# Reading substitutions in a minibinder for a head-tail adaptor protein

The target is a head-tail adaptor protein, or possibly one domain of it.

Target sequence: MINAEIGSMDKKIHILQYVDKEDEYGLTHQEKVDVIGHSIWARMEPFRGKEYYEQFKDKVQETIKVTIRYRKGLNTNMLIYYQGVLYEIQTISDVYMAHVKLEIMCRRLQRGAEDED

The site lies mostly on strands. It includes the target's stretch from Asp23 to Asp34, with Tyr25 in a loop, and a patch around His14, Leu16 and Tyr81. The binder is a helical protein of 64 residues.

Starting binder sequence: PSPEYLRLLKELERMVKSLKKQGKSPKEIEAEFIKFIKKNYEAGVSKKILEGLYDAFYDLLWGQ

Co-folded model of the target and the binder:
Amino acid sequence: MINAEIGSMDKKIHILQYVDKEDEYGLTHQEKVDVIGHSIWARMEPFRGKEYYEQFKDKVQETIKVTIRYRKGLNTNMLIYYQGVLYEIQTISDVYMAHVKLEIMCRRLQRGAEDED
Amino acid sequence: PSPEYLRLLKELERMVKSLKKQGKSPKEIEAEFIKFIKKNYEAGVSKKILEGLYDAFYDLLWGQ
């Protein structure tokens, strides 16, 4: 039985990395490539560490904890994409070294990043 | 930026926005973009303009 934490993974995200490419016409460009090849389920929580509020009042904002099922091959040079917003990955932790889930601390890549129509 | 680039960029923006509203996957949207590039390449659009459209496309696809 999947524990309650896994059952609350209700957000679809993509994990991306920058790749330089050249197409069949010799055109060069930089892509953001989906590392896994499809969206995955994640839990996304705004960071709200009460115990650190008094020491880090001006540094805690915009931090999001993203929790996913364990996967190899992820690193902090990658990005998380969710609903038009890109996040830069700051840390990746294998919870208890158990190979069950990863906790990823991330921040918005730029201020004002929102859906643009 | 040239008038041709701006016209093509607006066309690309409309295409991507429409495909997203239709619920198309990133892979499906990319396939349409590749057709867009091929068409414009064959029409003689410069390499510089097309490379700019590539960069703009991936920013549109994933948001910034």

The binder's third helix supplies most of the initial contacts, with help from the second helix and from Trp62 in the terminal loop. Nothing here is measured by experiment: structures and binding outcomes alike are computed predictions. Each variant is built on the running best and compared with it, beginning with the starting design.

## K47L

Does K47L improve binding to the target?

Result: No, predicted binding is far worse. Lys47, in the binder's third helix, packs against the target's Leu27. Leucine might seem a natural partner, but the variant has no reliable pose. Lysine's reach or positive charge may matter more than added hydrophobicity. Lys47 stays.

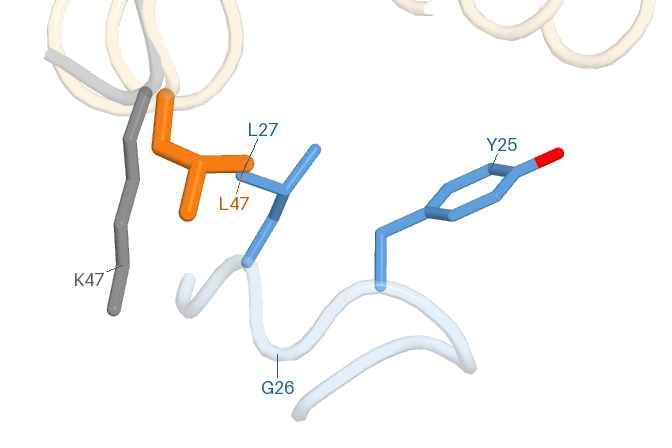
K47L is laid onto the earlier pose near target Tyr25, Gly26 and Leu27, with the old side chain gray, the new one orange and target residues blue. Dashes in these pictures mark polar contacts in a single prediction; the text goes by what most predictions agree on, which may be fewer bonds.

## K47S

What is the expected binding outcome of K47S?

Result: Likely much impaired, so it is dropped. Serine is too short to replace the carbon chain that lysine lays against target Leu27, and no dependable pose emerges. Both replacements lack lysine's length and charge, so either property could matter.

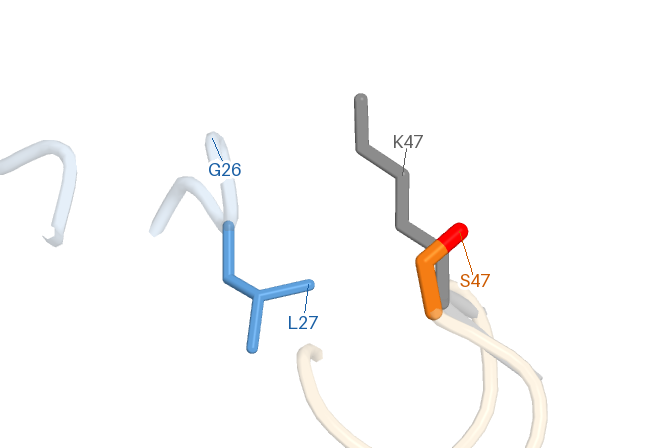
K47S is overlaid on the earlier pose beside target Gly26 and Leu27.

## Y41W, E51Q and Q64I

Suppose Y41W, E51Q and Q64I are introduced together. What happens to binding?

Result: It would probably weaken, and none is kept. Tyr41, in the second helix, packs on target Tyr25. Glu51, in the third, packs on target Leu27 and Thr28 and hydrogen-bonds to Thr28, including its backbone. Terminal Gln64 only grazes the target. The variant's placement is uncertain, and no single substitution can be blamed.

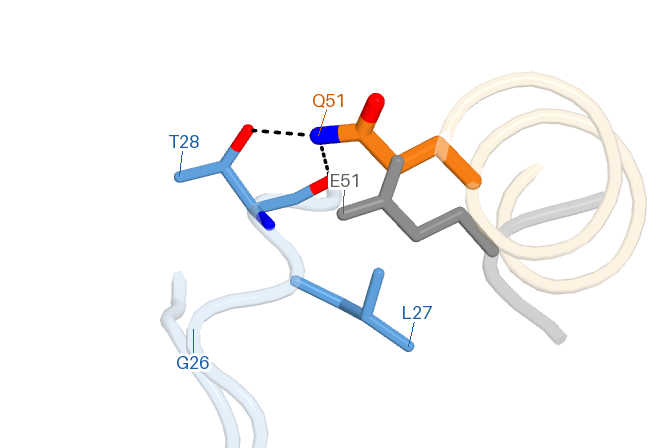
E51Q is shown with target Gly26, Leu27 and Thr28.

## D59F

A colleague expects D59F to bind more poorly than the running best. Do the predictions agree?

Result: Yes, predicted binding is worse. Asp59, in the third helix, forms a salt bridge with target Lys32. Phenylalanine cannot pair with that charge, which plausibly explains the decline, though the new pose is too uncertain to confirm it. Asp59 stays.

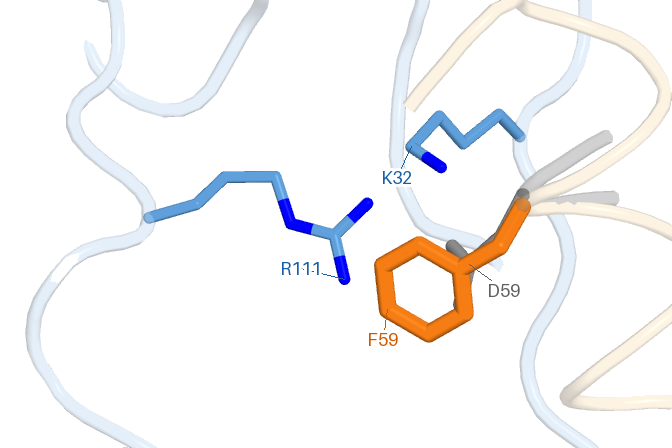
D59F is shown with target Lys32 and Arg111.

## E30R

Would E30R be expected to raise or lower binding?

Result: Neither; it would likely change little. Glu30, in the second helix, sits near the like charge of target Glu31. Arginine turns that into a salt bridge, but binder Asp55 loses its hydrogen bond to the backbone of target Gln30. The effects may offset each other, and E30R is not adopted.

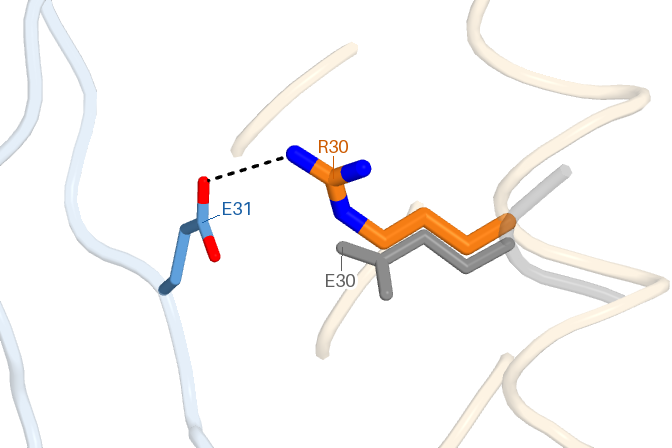
E30R is shown with target Glu31.

## K17R

Does K17R improve binding?

Result: No, it is predicted to be roughly neutral. Neither lysine nor arginine at this first-helix position holds a steady target contact. The bond from binder Asp55 to target Gln30 disappears again, suggesting that it is fragile and matters little. Lys17 stays.

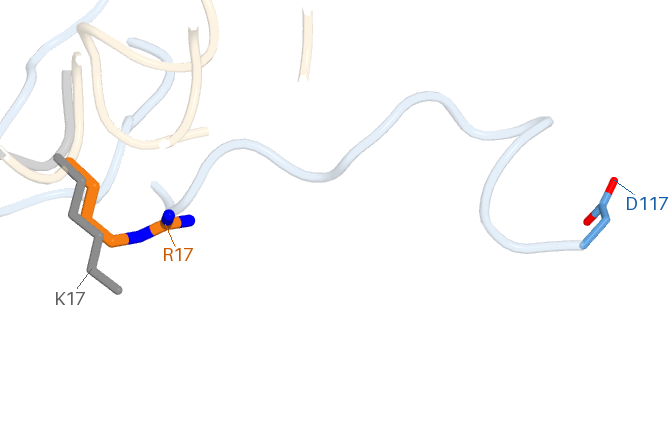
K17R is shown with target Asp117.

## K20H

How is K20H expected to compare with the running best?

Result: Likely comparable, and it is not kept. Lys20, also in the first helix, only brushes target Tyr81, and histidine makes no lasting contact. The binder's Asp55 hydrogen bond is again absent. There seems little to lose at this peripheral position.

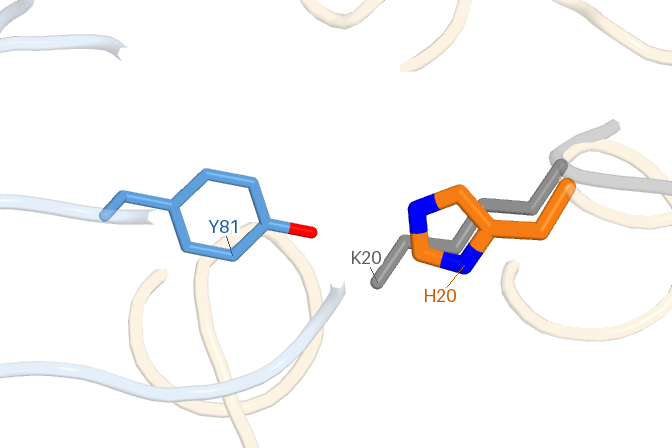
K20H is shown with target Tyr81.

## G63A

Suppose G63A is introduced. What happens to binding?

Result: It would probably weaken. Gly63 follows Trp62 in the binder's terminal loop, lightly touching target Tyr81, Gly84 and Leu86. Adding just a methyl group leaves no trustworthy pose. The loop may need glycine's backbone freedom or small size, and Gly63 stays.

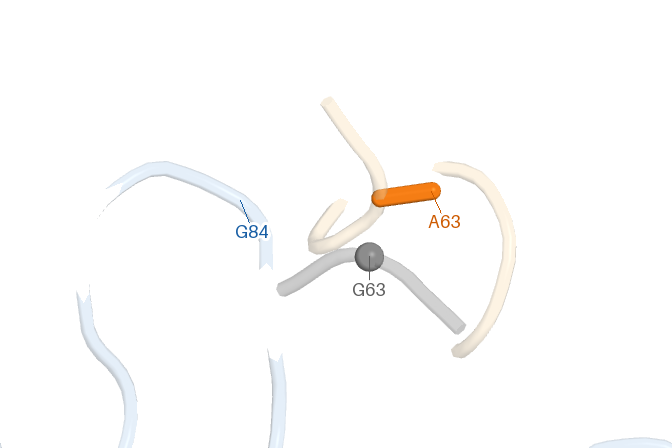
G63A is shown with target Gly84.

## E42D

A colleague expects E42D to bind more poorly than the running best. Is that so?

Result: No, predicted binding is comparable. Glu42, in the second helix, makes glancing contact with target Tyr25. The shorter aspartate loses it, while binder Ile37 begins packing on that ring. This looks like an even exchange, and Glu42 stays.

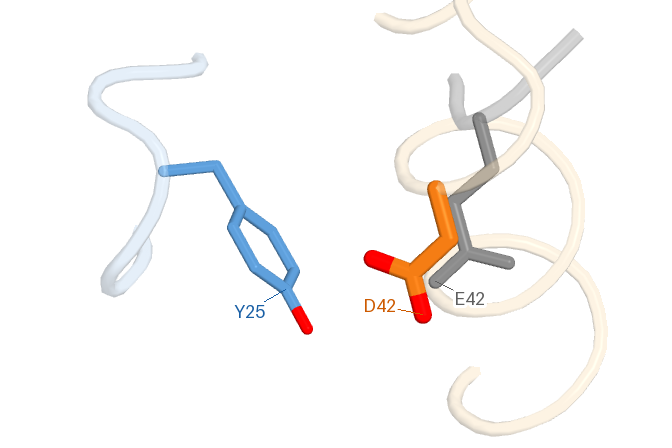
E42D is shown with target Tyr25.

## E30D

Would E30D be expected to raise or lower binding?

Result: Lower it, most likely, so it is dropped. Aspartate retains the negative charge that Glu30 holds near target Glu31, and the complex has no reliable pose. Charge alone cannot explain this, since glutamate and arginine perform similarly. Aspartate's shorter reach or poorer fit to helices may be responsible.

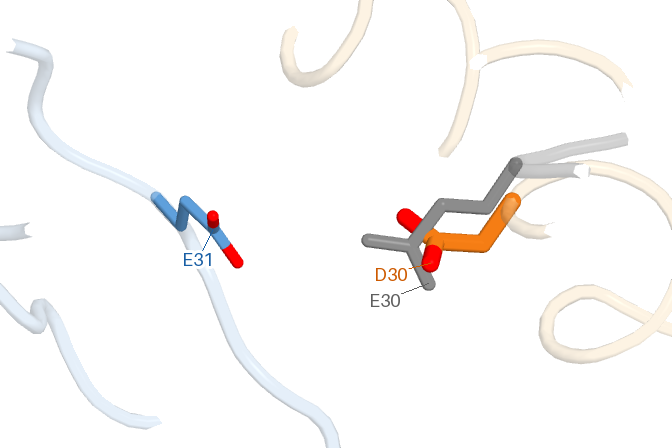
E30D is shown with target Glu31.

## W62Y

Does W62Y improve binding?

Result: No, predicted binding is worse. The binder's Trp62 packs against target His14, Leu16, Lys32, Asp34 and Tyr81, and hydrogen-bonds to the Lys32 backbone. The tyrosine variant cannot be placed with confidence. Its smaller ring probably cannot cover the patch or offer the same hydrogen-bond geometry. Trp62 stays.

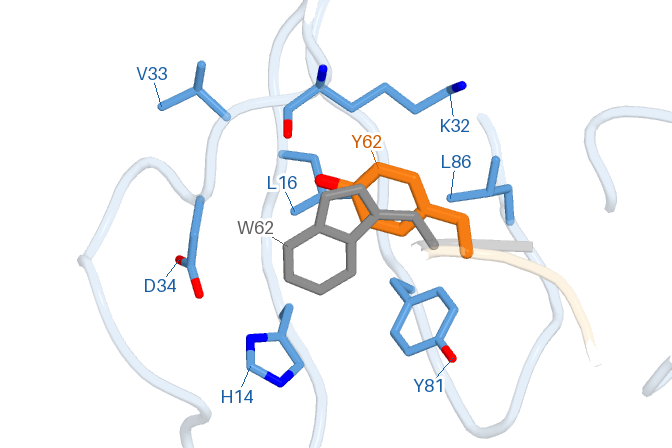
W62Y is laid onto the earlier pose among target His14, Leu16, Lys32, Asp34 and Tyr81.

## K47Q, Y58K and G63F

What is the expected outcome of combining K47Q, Y58K and G63F?

Result: Binding is likely much impaired, and all are discarded. Glutamine removes the charge beside target Leu27, and phenylalanine adds bulk to the terminal loop. Lysine replaces third-helix Tyr58, which packs on and hydrogen-bonds to target Glu31. Any of these could hurt, and there is no dependable pose to inspect.

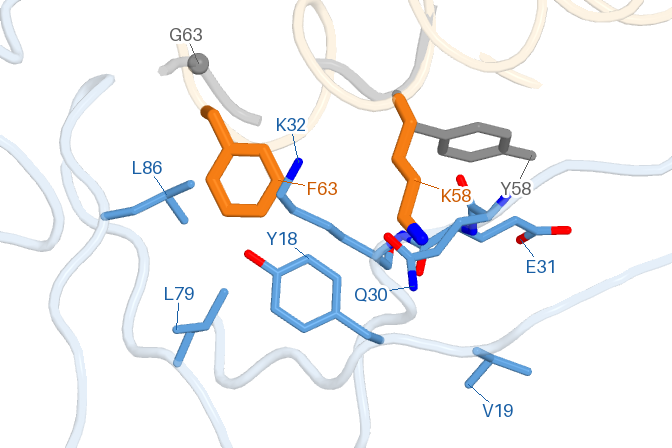
Y58K and G63F are overlaid on the earlier pose near target Gln30, Glu31, Lys32 and Leu86.

## E51R

Suppose E51R is introduced. What happens to binding?

Result: It would likely improve, and this variant becomes the running best. Like glutamate, Arg51 packs on target Leu27 and hydrogen-bonds to the Thr28 backbone, though it gives up the other Thr28 contacts. Binder Tyr41 gains a hydrogen bond to target Asp23 and packing on Leu27, while binder Leu50 loosens from Leu27 and the Asp55 bond is lost. A positive charge may suit this acid-rich stretch, or the gain may come from Tyr41's new contacts.

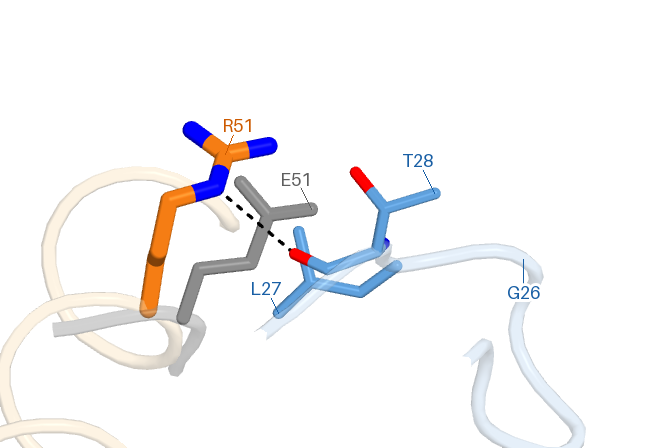
E51R is shown with target Gly26, Leu27 and Thr28.

## L61G

A colleague expects L61G to bind more poorly than the running best, which now carries Arg51. Do the predictions agree?

Result: Yes, predicted binding is far worse. Leu61 only skims target Tyr81, so its target contacts do not explain the drop, and the variant lacks a credible pose. Glycine may destabilize the end of the third helix, unsettling neighboring Trp62. Leu61 stays.

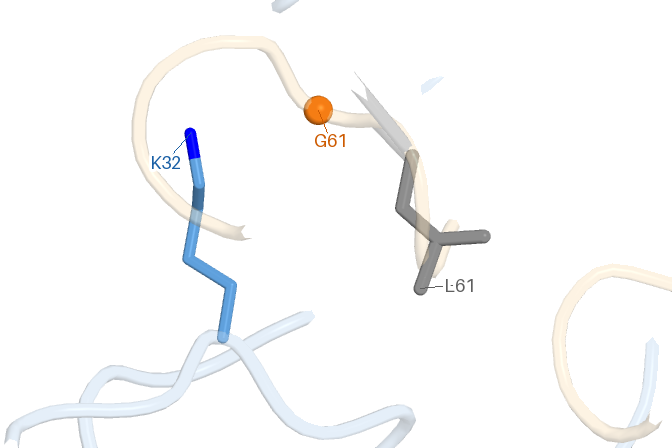
L61G is laid onto the earlier pose near target Lys32.

## Y41H

Would Y41H be expected to raise or lower binding?

Result: Raise it, most likely, and it joins E51R in the running best. Histidine keeps tyrosine's hydrogen bond to target Asp23 and its packing on Tyr25 and Leu27, but no longer packs on Asp23. Binder Glu42 now packs on and hydrogen-bonds to target Tyr25, while Arg51 loses its Leu27 packing. The smaller ring may let the second helix settle closer to the target's loop.

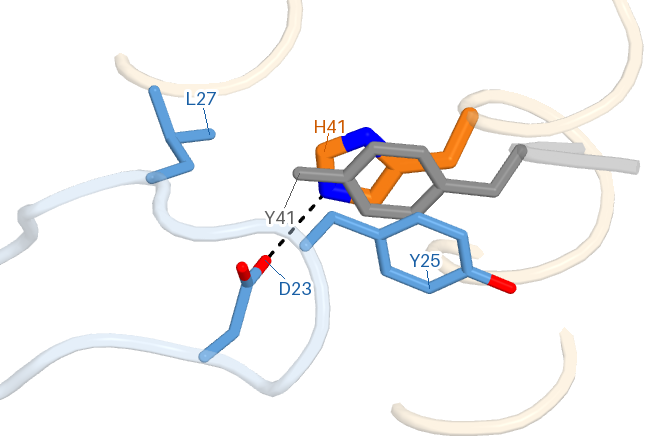
Y41H is shown with target Asp23, Tyr25 and Leu27.

## I34K, K47R and L50V

Do I34K, K47R and L50V together improve binding?

Result: Yes, predicted binding improves, and all three are carried forward. Arg47 retains lysine's packing on target Leu27 and adds hydrogen bonds to the backbone of Tyr25 and Gly26, a task suited to its guanidinium group. Val50, in the third helix, packs on Leu27 where leucine had only a light touch, and binder Arg51 regains its packing there. Lys34, in the second helix, grazes target Glu31, whereas isoleucine had no steady contact. The credit belongs to the set, since none is tested alone.

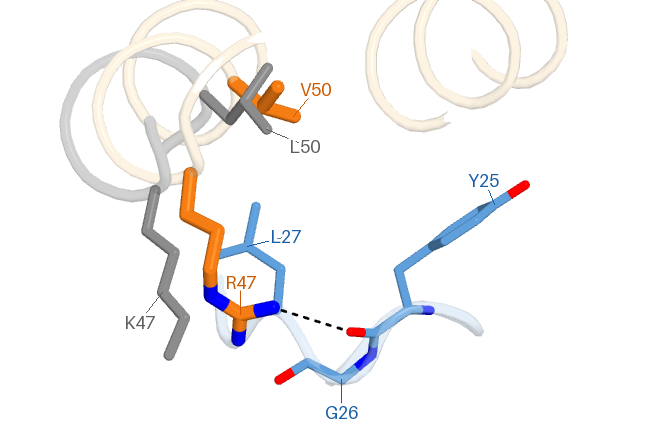
K47R and L50V are shown with target Tyr25, Gly26 and Leu27.

## G63M

How is G63M expected to compare with the running best?

Result: Likely much impaired, so it is dropped. Glycine lightly touches target Tyr81 and Gly84, whereas methionine packs on target Leu86 and Arg111. The new contacts do not explain the decline. As with alanine, a side chain here may disturb the loop holding Trp62.

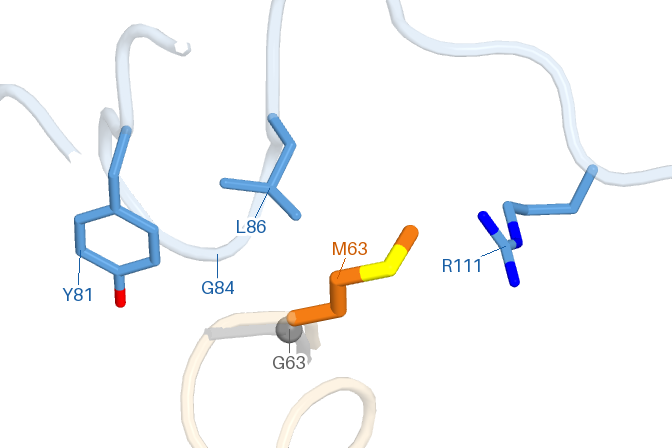
G63M is shown with target Tyr81, Gly84, Leu86 and Arg111.

## I37V, R51A and W62Y

Suppose I37V, R51A and W62Y are introduced together. What happens to binding?

Result: It would probably weaken greatly, and none is kept. Ile37, in the second helix, scarcely contacts target Asp23. Alanine removes the long Arg51 side chain from target Leu27, and tyrosine replaces the broadly packed Trp62. No reliable pose emerges. W62Y is unfavorable alone in an earlier design, so it probably contributes, but the shares are unknown.

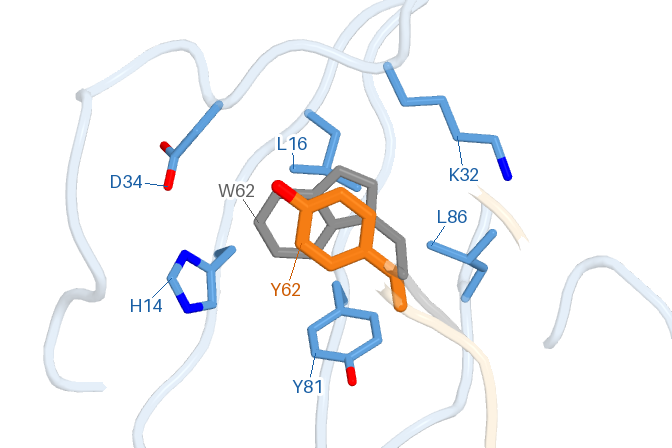
W62Y is overlaid on the earlier pose among target His14, Leu16, Lys32, Asp34, Tyr81 and Leu86.

## What this target wants from a binder

The overall best carries I34K, Y41H, K47R, L50V and E51R. Its interface is modelled with confidence, and its predicted binding is far better than that of the starting design.

Final binder sequence: PSPEYLRLLKELERMVKSLKKQGKSPKEIEAEFKKFIKKNHEAGVSRKIVRGLYDAFYDLLWGQ

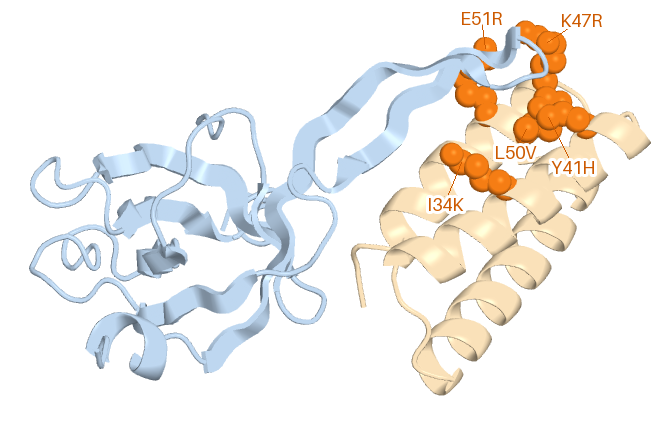
The final complex shows the target in pale blue and the binder in pale orange, with side chains that differ from the start as orange spheres.

Around the target's Asp23 to Thr28, the predictions favor packing on Leu27 combined with hydrogen bonding. That means a compact polar ring at binder position 41 and long, positive side chains at 47 and 51, with valine fitting at 50. Binder Tyr54 also packs here and hydrogen-bonds to Asp23, while Lys38 pairs with target Glu24, though neither is tested by substitution.

Farther along, the favored design keeps Tyr58 against target Glu31, an acid at 59 for target Lys32, and tryptophan at 62 across the His14, Leu16 and Tyr81 patch. Leu61 and Gly63 appear to support that tryptophan despite making little contact themselves.

The predictions disfavor shorter, uncharged residues at 47, aspartate at 30, phenylalanine at 59, glycine at 61, tyrosine at 62 and added side chains at 63. The substitutions tried at 17, 20 and 42 make little difference. Extra contact is no guarantee either: a salt bridge from position 30 brings no predicted gain, and new packing from position 63 comes with a large predicted loss.